The target is an ABM domain-containing protein from the Bacteroidota/Chlorobiota group, shown here as what may be a single domain. Its binding site spans helices, strands and loops, and mixes charged side chains with hydrophobic ones.

Target sequence: MRKFLFEITYSINPKMRDEYLGVINQMKEIINAREGIQYSVFESDKSKNNFTEIFLCDSEEVYDKLEEEEHERLNPLNERIVMEFAIQKKTFYTTKHEV

The binder is a nanobody with three binding loops, CDR1, CDR2 and CDR3.

Starting sequence: QVQLVESGGGLVQAGGSLRLSCAASGNIRRILEMGWYRQTPGSQRELVATITYGSSDSAGNTNYVDSVKGRFTISGDNAKNTVYLQMSSLKPEDTAVYYCNLFALIRKFGPAQEYWGQGTQVTVSS

Predicted starting complex, target first:
């Protein structure tokens, strides 16, 4: 199976940066404990408070299982990103497969 | 591959009514907000009405520009991913292209993406 890469880019409310980073640290702990996923979050060098979440999965099936799961700890954390931290409606999603 | 299809526009006499519909198609995980904007030539696109779904079990919170309050009603049908604008007591000043707007989650992770329809003409004759 080819590796699968999913990337999400957005900006956050600068006043909530520390809370956002705290949520991201918890998401890293939860997601990286799973088999076959590496989850990282990077900040843009050119735009402060602009972040890219990166899901590097052993296969698209591994990512699909994460997306389909109702996860008691993970879902509320992601809800905070969606509802509290993101301030721009210009979100960029990309998917890629390994060659 | 999310698409918004507006319908219900047309020509109407002043004092008349129209009902606009906007259906969102594609793999939409969760709608956060739908709305209507309008634009006349030479002007910026203006907010008309929005319906925002911020909490669970919410029927949606509506917001209107002052010029349409009491005349226009926005409503949603989440089962059909559809928003409506009931326009009553129409005035010549309401003549514009009306655009549907959507903020939605397509995937579980990440903030909402914004989508626009191609617009529908509403013309109110005196």
């Amino acid at each position: 199976m080819r590796k699968f890469l999913f990337e999400i880019t957005y900006s956050i409310n600068p006043k909530m940066r520390d809370e956002y980073l705290g949520v991201i640290n918890q998401m890293k702990e939860i997601i990286n404990a799973r088999e076959g996923i590496q989850y990282s979050v990077f900040e843009s060098d050119k735009s402060k408070n602009n972040f890219t979440e990166i899901f590097l999965c052993d296969s698209e099936e591994v990512y699909d299982k994460l997306e389909e799961e109702e996860h008691e700890r993970l879902n509320p954390l992601n809800e905070r990103i969606v509802m509290e931290f993101a301030i721009q409606k210009k979100t960029f999603y990309t998917t890629k497969h390994e060659v | 591959q999310v698409q918004l299809v507006e319908s219900g526009g047309g020509l109407v006499q002043a004092g008349g009514s129209l009902r606009l519909s906007c259906a969102a198609s594609g793999n939409i995980r969760r709608i956060l907000e739908m709305g209507w904007y309008r634009q006349t030539p030479g002007s910026q696109r203006e907010l008309v009405a929005t319906i925002t779904y911020g909490s669970s079990d919410s029927a949606g919170n509506t917001n209107y520009v002052d010029s349409v309050k009491g005349r226009f009603t926005i409503s949603g049908d989440n089962a059909k991913n559809t928003v409506y604008l009931q326009m009553s007591s129409l005035k010549p000043e309401d003549t514009a292209v009306y655009y549907c707007n959507l903020f939605a989650l397509i995937r579980k992770f990440g903030p909402a993406q914004e989508y626009w329809g191609q617009g529908t003409q509403v013309t109110v004759s005196s």

Numbering is sequential along each chain, with no antibody scheme. All structures are computed, and every verdict on binding comes from those models, not from measurement. Each design mutates the incumbent, the best binder so far, and is compared with it.

At the start, binder Arg30 in CDR1 forms a salt bridge with target Glu79. In CDR3, Ile106 has no steady contact, and Lys108 hydrogen-bonds to target Leu66, Glu67, Glu69, Asn75 and Asn78. With Arg30→Tyr + Ile106→Arg + Lys108→Asn, is binding tightened or loosened?

Prediction: Greatly tightened, and this design becomes the incumbent. Tyr30 lies against target Glu79, Val82 and Met83, Asn108 keeps bonds to Glu67 and Asn78, and Arg106 makes no lasting contact. The pose shifts, pairing binder Arg29 with target Glu70 and binder Arg107 with target Asp64. Ring packing and charge pairing may both help, but no mutation can be credited alone.

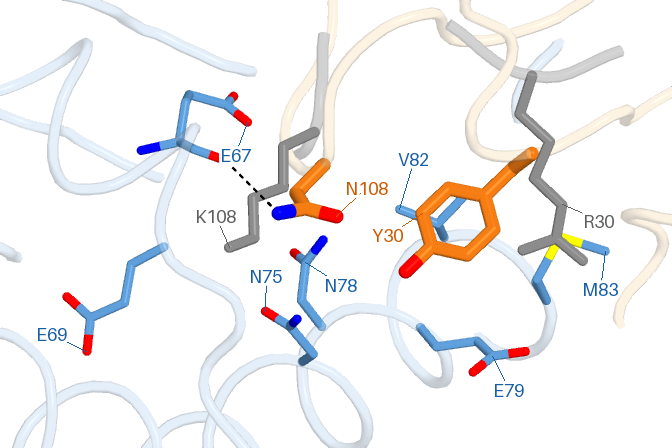
Lys108→Asn and Arg30→Tyr near target Glu67, Asn78, Glu79, Val82 and Met83, with old side chains gray, new ones orange and target residues blue. Here and below, any dashes link polar atoms that lie close in one sampled model; only those that persist from model to model count as bonds in the text.

Binder Arg29, in CDR1, now pairs with target Glu70. Does Arg29→His push affinity up or down?

Prediction: Far down. His29 finds no stable partner and the pose moves. Shorter and mostly uncharged, histidine probably cannot replace the salt bridge.

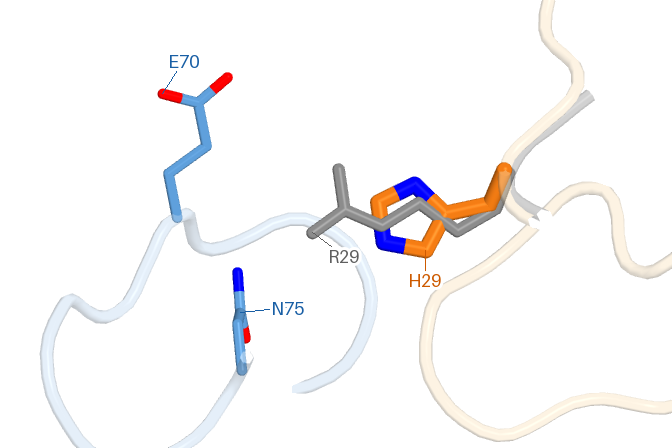
Arg29→His with target Glu70 and Asn75.

Binder Tyr53 in CDR2 grazes target Met83. In CDR3, Phe109 packs against target Phe55, Tyr63, Leu66, Glu67 and Asn78, while Gly110 skims Phe6, Tyr63, Glu67 and Tyr93. Does Tyr53→Ser + Phe109→Tyr + Gly110→Leu improve binding?

Prediction: No, it makes binding worse. Ser53 still grazes target Met83, Tyr109 trades Tyr63 for Phe6, and Leu110 meets Tyr93 and bonds through its backbone to Glu67. Binder Tyr30 loses target Met83. The mutations' separate effects are unclear.

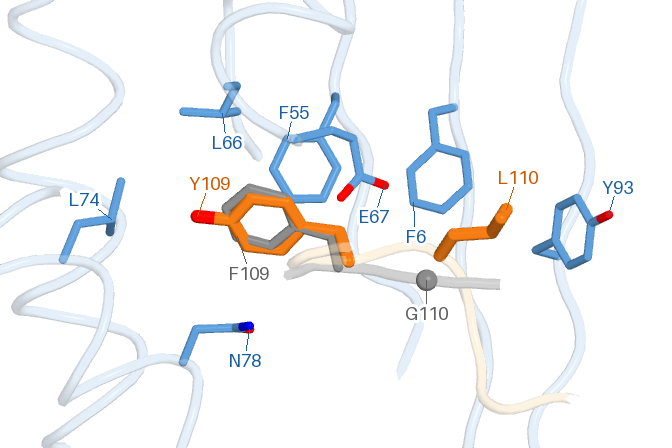
Phe109→Tyr and Gly110→Leu among target Phe6, Phe55, Leu66, Glu67 and Tyr93.

Binder Tyr53 has only that glancing contact with target Met83. Does the variant with Tyr53→Ser alone gain or lose affinity?

Prediction: It loses a great deal, more than the triple mutant does. Ser53 grazes the same residue, so the contacts do not explain the drop. The ring may support the binder's own loops.

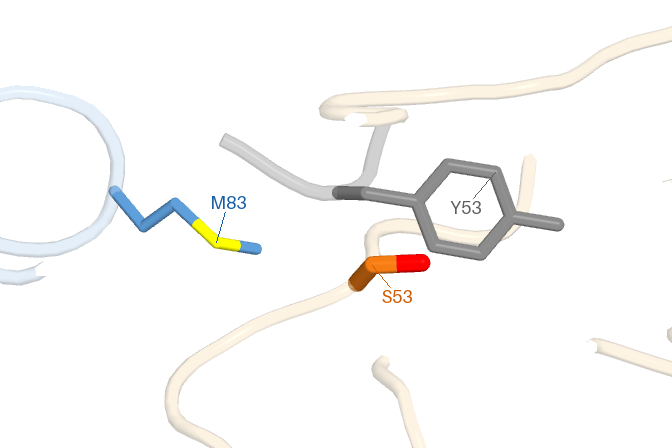
Tyr53→Ser beside target Met83.

Binder Gly110 sits lightly by target Phe6, Tyr63, Glu67 and Tyr93. What does Gly110→Leu by itself do to affinity?

Prediction: It reduces it, although Leu110 packs against target Phe6 and Tyr93 and makes a backbone hydrogen bond to Glu67. Glycine allows backbone shapes that other residues resist, which may matter more here than added contact.

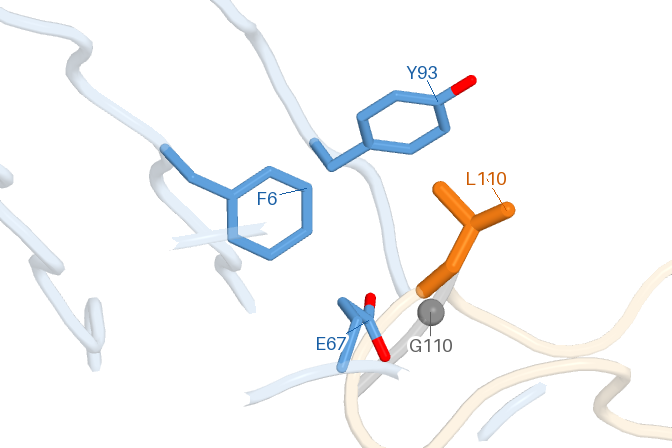
Gly110→Leu with target Phe6, Glu67 and Tyr93.

Binder Phe103, in CDR3, rests against target Gln88 and Lys89. Is the Phe103→His variant worth pursuing?

Prediction: Yes, it binds better and becomes the incumbent. His103 only brushes target Gln88, but binder Ser55 gains a backbone-to-backbone hydrogen bond with that residue. A smaller, more polar ring may suit this polar loop and let CDR2 settle against it.

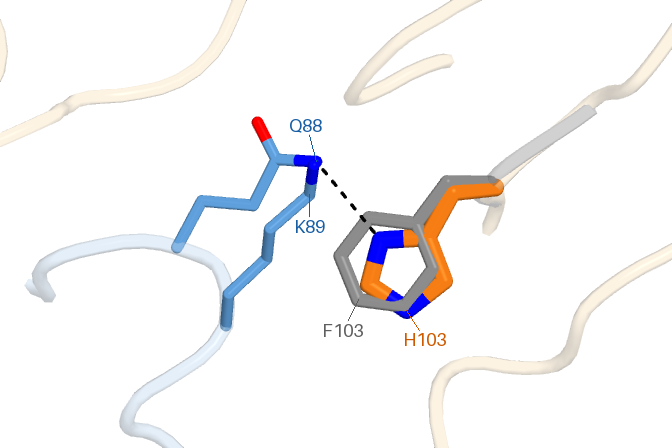
Phe103→His near target Gln88 and Lys89.

In CDR1, binder Arg29 pairs with target Glu70 and Leu32 touches target Gln88, while Gly110 in CDR3 lies near target Tyr93. Does Arg29→Leu + Leu32→Pro + Gly110→Ser tighten or loosen binding?

Prediction: It loosens it greatly, by the look of it. The model cannot place the binder reliably, leaving no contacts to interpret. Lost charge and a more restricted backbone are plausible causes.

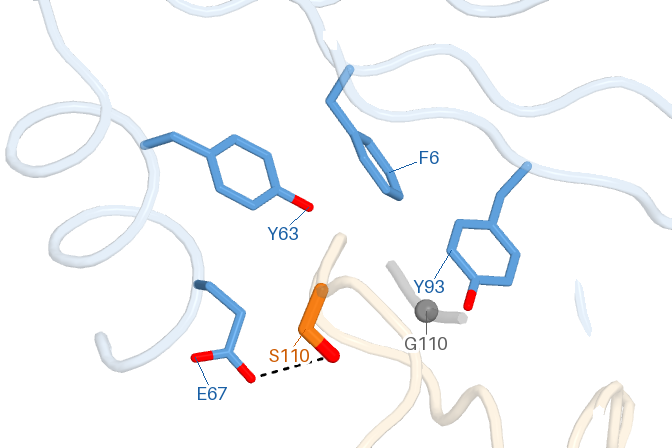
Gly110→Ser with target Phe6, Tyr63, Glu67 and Tyr93.

Binder Gly54, in CDR2, lightly touches target Met83 and Gln88. Does Gly54→Ala move affinity up or down?

Prediction: Sharply down. Ala54 still grazes target Met83, but binder Ser55 loses its bonds to target Glu84 and Gln88, and binder Asp57 its salt bridge to target Lys90. Even a methyl group seems enough to disturb this loop.

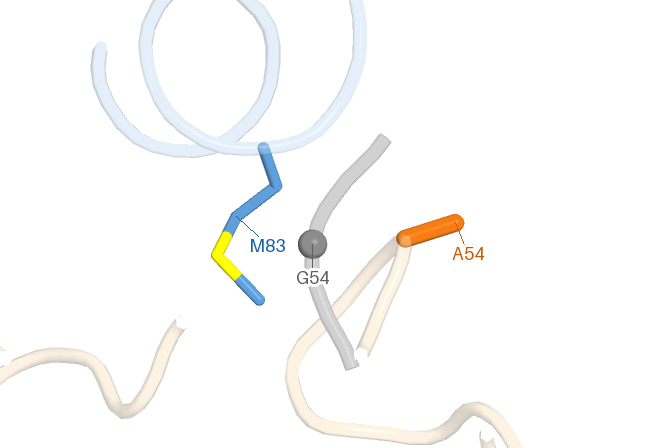
Gly54→Ala beside target Met83, with the old binder laid onto the new pose.

Binder Tyr30 covers target Glu79, Val82 and Met83. In CDR2, Thr52 brushes target Gln88, and Ser55 hydrogen-bonds to the backbone of target Met83, Glu84 and Gln88. Does Tyr30→Arg + Thr52→Gly + Ser55→Leu improve binding?

Prediction: No, it makes binding much worse. In a shifted pose, Arg30 pairs with target Glu70 and Glu79, but Gly52 and Leu55 hold nothing steadily, and the salt bridges to target Lys89 and Lys90 vanish. The new charge pairs apparently cannot make up for these losses.

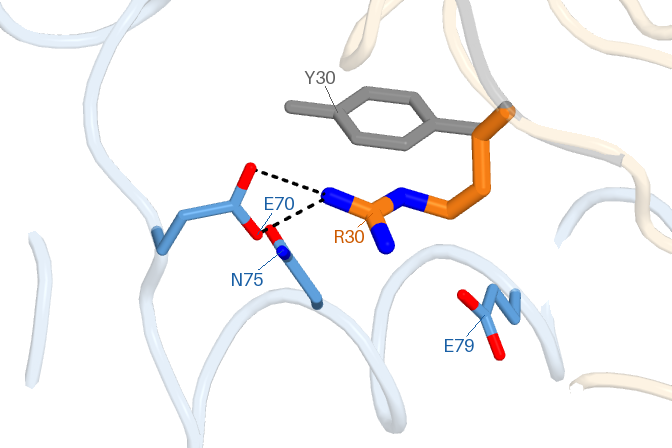
Tyr30→Arg with target Glu70, Asn75 and Glu79, with the old binder laid onto the new pose.

Binder Leu105, in CDR3, packs against target Val82. Does the Leu105→Phe variant gain or lose affinity?

Prediction: It loses heavily. Phe105 keeps target Val82 and reaches Gln88, but binder Tyr30 leaves target Met83 and binder Ala112 leaves target Tyr93. The larger ring probably crowds its neighbours out of position.

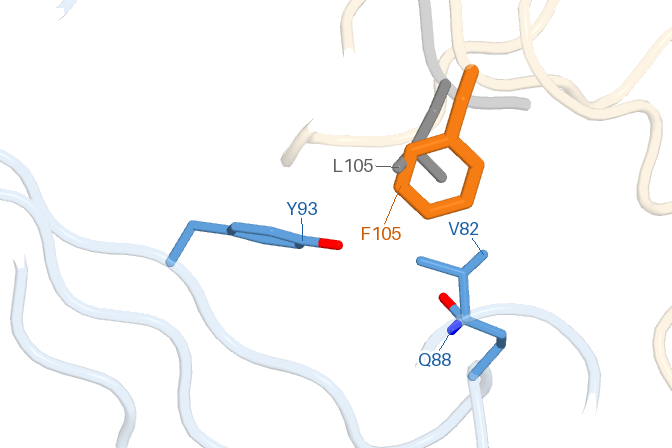
Leu105→Phe among target Val82, Gln88 and Tyr93.

Binder Ala112, also in CDR3, sits against target Tyr93. What does Ala112→Phe do to affinity?

Prediction: It reduces it greatly. Phe112 meets target Val82 instead, and CDR2 loses its bonds to target Glu84, Gln88 and Lys90. The space beside target Tyr93 seems too tight for a ring.

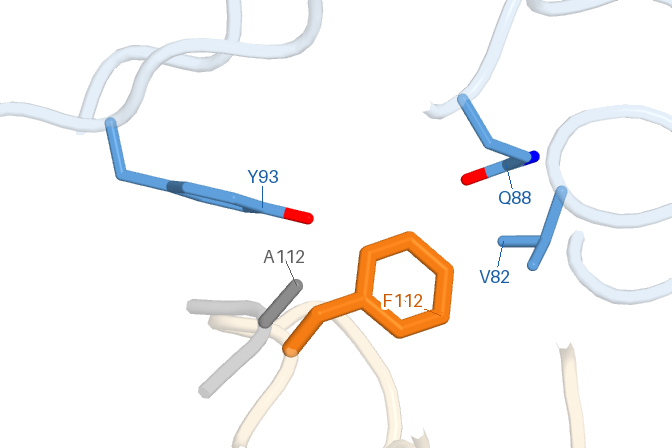
Ala112→Phe among target Val82, Gln88 and Tyr93.

With His103 in place, binder Arg29 still pairs with target Glu70. Is Arg29→His worth pursuing in this background?

Prediction: No, it binds far worse. His29 again has no steady contact, and binder Leu32 and Ser55 both lose their hold on target Gln88. The salt bridge may help position the whole nanobody.

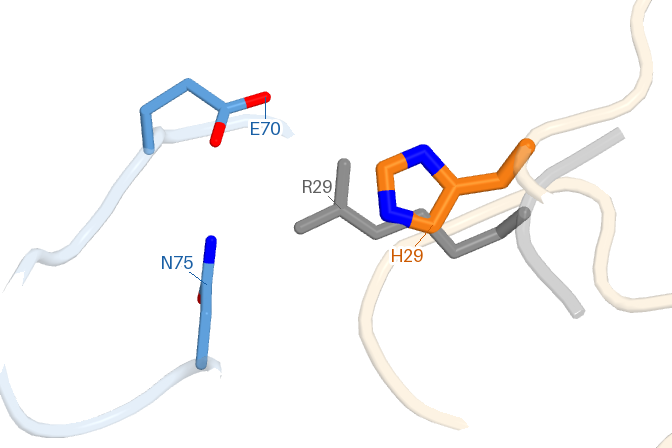
Arg29→His near target Glu70 and Asn75.

Binder Tyr30 spans target Glu79, Val82 and Met83, and Ser56 in CDR2 grazes target Ile87. In CDR3, Arg107 pairs with target Asp64 and leans on Glu67. With Tyr30→Ile + Ser56→Thr + Arg107→Pro, is binding tightened or loosened?

Prediction: Much loosened. Ile30 misses target Met83, Thr56 has no stable contact, and Pro107 keeps Glu67 but cannot pair with Asp64. Lost packing and lost charge could each contribute.

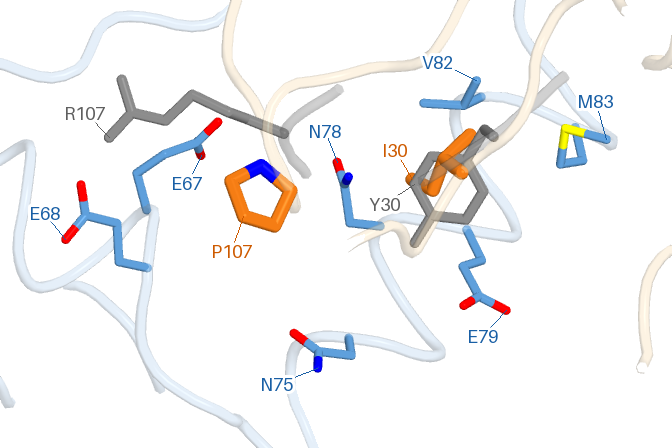
Tyr30→Ile and Arg107→Pro with target Glu67, Glu79, Val82 and Met83.

Binder Phe109 nestles among target Phe55, Leu66, Glu67 and Asn78, with a backbone hydrogen bond to Glu67. Does Phe109→Leu push affinity up or down?

Prediction: A long way down. Leu109 touches the same residues plus target Leu74, but loses the backbone bond, and CDR1 and CDR2 contacts rearrange. A flat ring probably fills this largely hydrophobic pocket better than a branched chain.

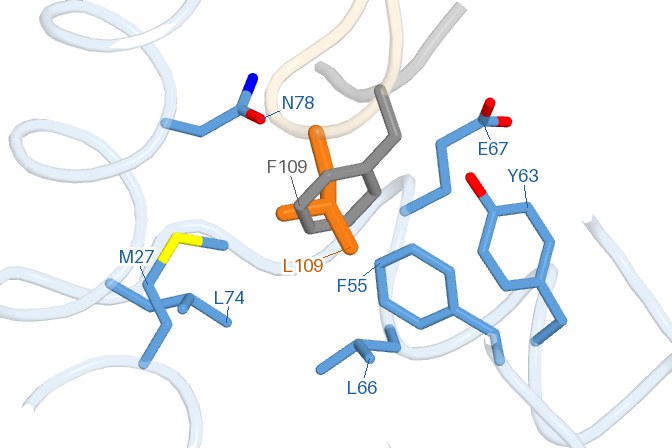
Phe109→Leu among target Phe55, Leu66, Glu67, Leu74 and Asn78.

Binder Tyr30 packs on the target helix at Glu79, Val82 and Met83, Ser55 bonds to target Met83, Glu84 and Gln88, and Gly110 skims target Phe6 and Tyr93. Does Tyr30→Arg + Ser55→Leu + Gly110→Leu improve binding?

Prediction: No, binding is far worse. Arg30 pairs with target Glu79, Leu55 lies against Glu79, Arg80, Met83 and Glu84, and Leu110 meets Phe6 and Tyr93. The hydrogen bonds at binder position 55 disappear, as does the salt bridge to target Lys90. Extra packing seems a poor substitute, though the blame cannot be divided.

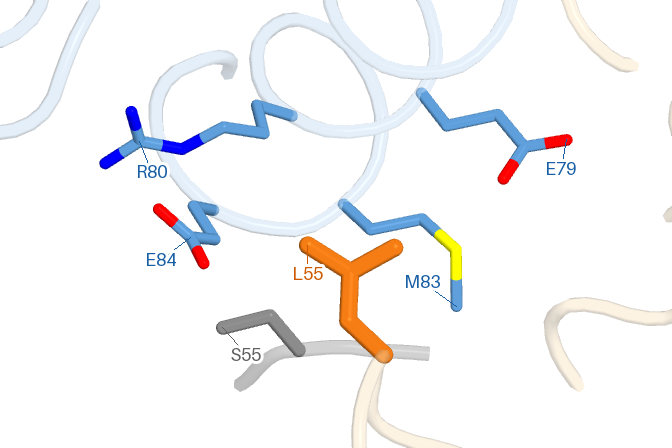
Ser55→Leu with target Glu79, Arg80, Met83 and Glu84, with the old binder laid onto the new pose.

Binder Tyr30 rests on target Glu79, Val82 and Met83, while Gly54 grazes Met83 and Gln88, and Ser56 grazes Ile87. Does the Tyr30→His + Gly54→Leu + Ser56→Pro variant gain or lose affinity?

Prediction: It loses a great deal, and no trustworthy pose emerges. Leu54 is a suspect, since even alanine there is predicted to be costly, but the other mutations may contribute.

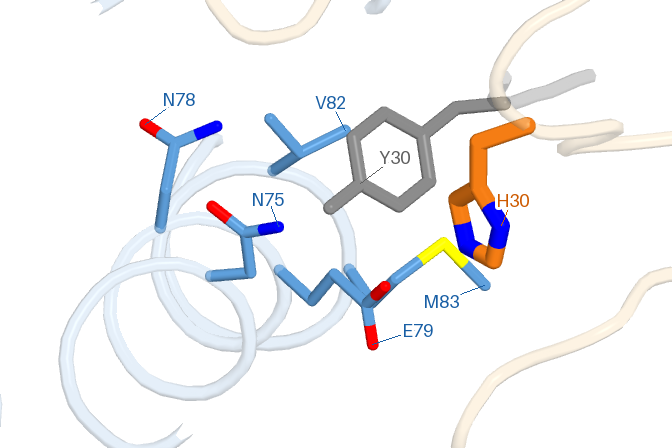
Tyr30→His near target Glu79, Val82 and Met83.

Binder Arg29 pairs with target Glu70, Ile31 in CDR1 brushes target Met83, and Gly110 lies close to target Phe6 and Tyr93. What does Arg29→Leu + Ile31→Arg + Gly110→Tyr do to affinity?

Prediction: It reduces it sharply, with the binder's placement left uncertain. Leucine cannot form the salt bridge, and an arginine added two positions along apparently does not rescue the design.

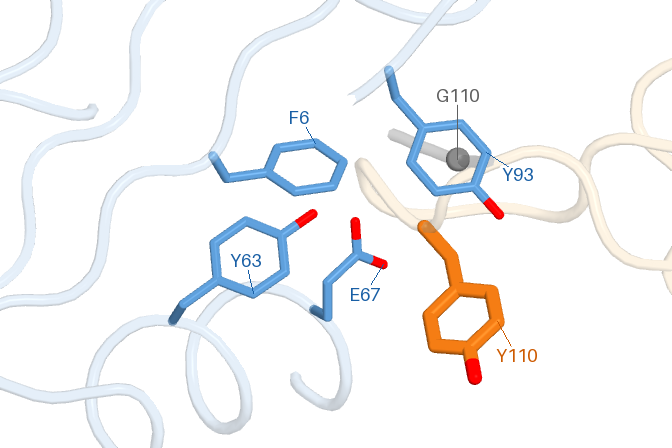
Gly110→Tyr with target Phe6, Tyr63, Glu67 and Tyr93.

Binder Leu32 packs against target Gln88. Is the Leu32→Phe variant worth pursuing?

Prediction: No, it binds much worse. Phe32 keeps that contact, but the pose shifts and CDR2 loses bonds to target Met83, Gln88 and Lys90. The added bulk may push the neighbouring loop out of register.

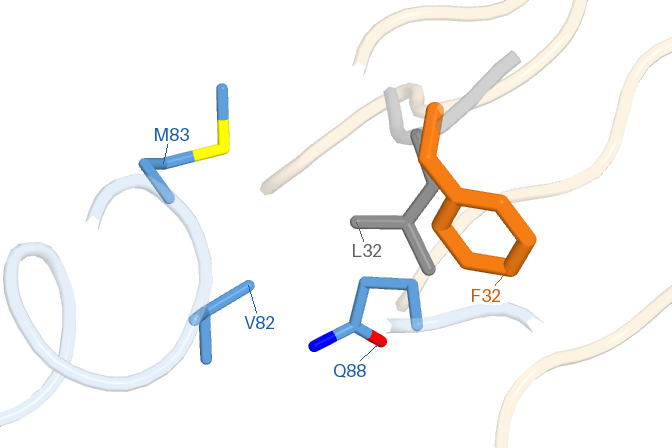
Leu32→Phe among target Val82, Met83 and Gln88.

Binder Arg29 holds target Glu70, Tyr30 covers target Glu79, Val82 and Met83, and Gly110 skims target Tyr93. Does Arg29→Tyr + Tyr30→His + Gly110→Arg tighten or loosen binding?

Prediction: It loosens it greatly, and the model settles on no dependable pose. Removing both the salt bridge and the flexible glycine may explain this, though no single mutation is isolated.

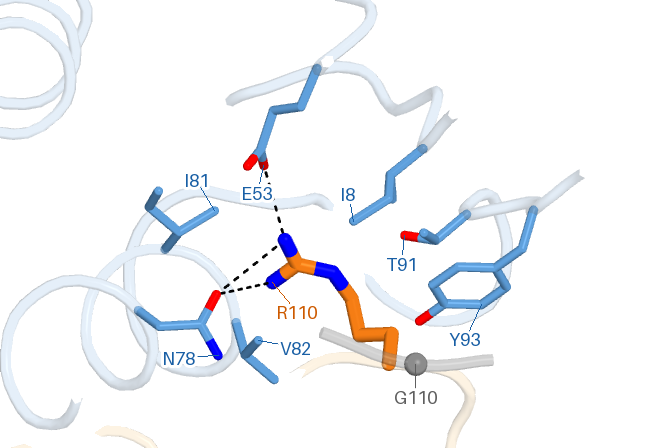
Gly110→Arg with target Ile8, Glu53, Asn78, Val82 and Tyr93.

The best design overall carries Arg30→Tyr + Phe103→His + Ile106→Arg + Lys108→Asn. It is predicted to bind far better than the starting nanobody, with a confidently modelled interface.

Final sequence: QVQLVESGGGLVQAGGSLRLSCAASGNIRYILEMGWYRQTPGSQRELVATITYGSSDSAGNTNYVDSVKGRFTISGDNAKNTVYLQMSSLKPEDTAVYYCNLHALRRNFGPAQEYWGQGTQVTVSS

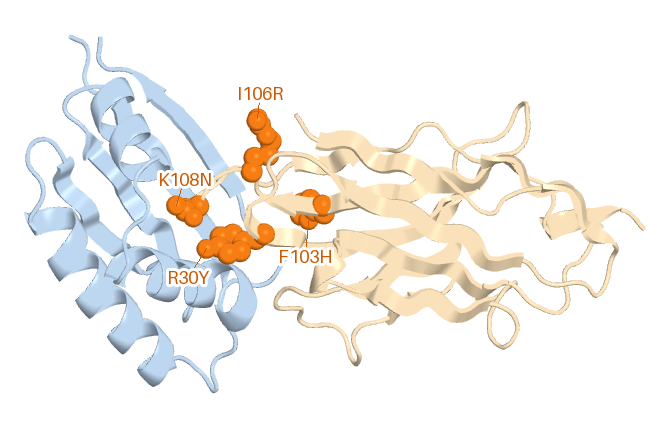
The final complex, with the target pale blue, the binder pale orange and side chains that differ from the start as orange spheres.

Against this target, the predictions favor a long, positive side chain at binder position 29, facing target Glu70, and phenylalanine at 109, in the pocket by target Phe55 and Leu66. The best design also places Tyr30 over target Val82 and Met83, Arg107 opposite target Asp64, and Asn108 by target Glu67 and Asn78, though none of these is tested alone.

Along the target stretch from Met83 to Lys90, the predictions favor hydrogen bonds from a small, polar Ser55 and salt bridges from binder Glu33 and Asp57 to target Lys89 and Lys90. Nearby, they prefer histidine to phenylalanine at binder position 103 and keep tyrosine at 53, despite its slight contact.

What they disfavor is added bulk where the fit already seems close. Binder positions 54 and 110 do best as glycine, 112 as alanine, and 32 and 105 as leucine. Larger side chains there may add a contact, but often displace others, and each one tried lowers predicted binding.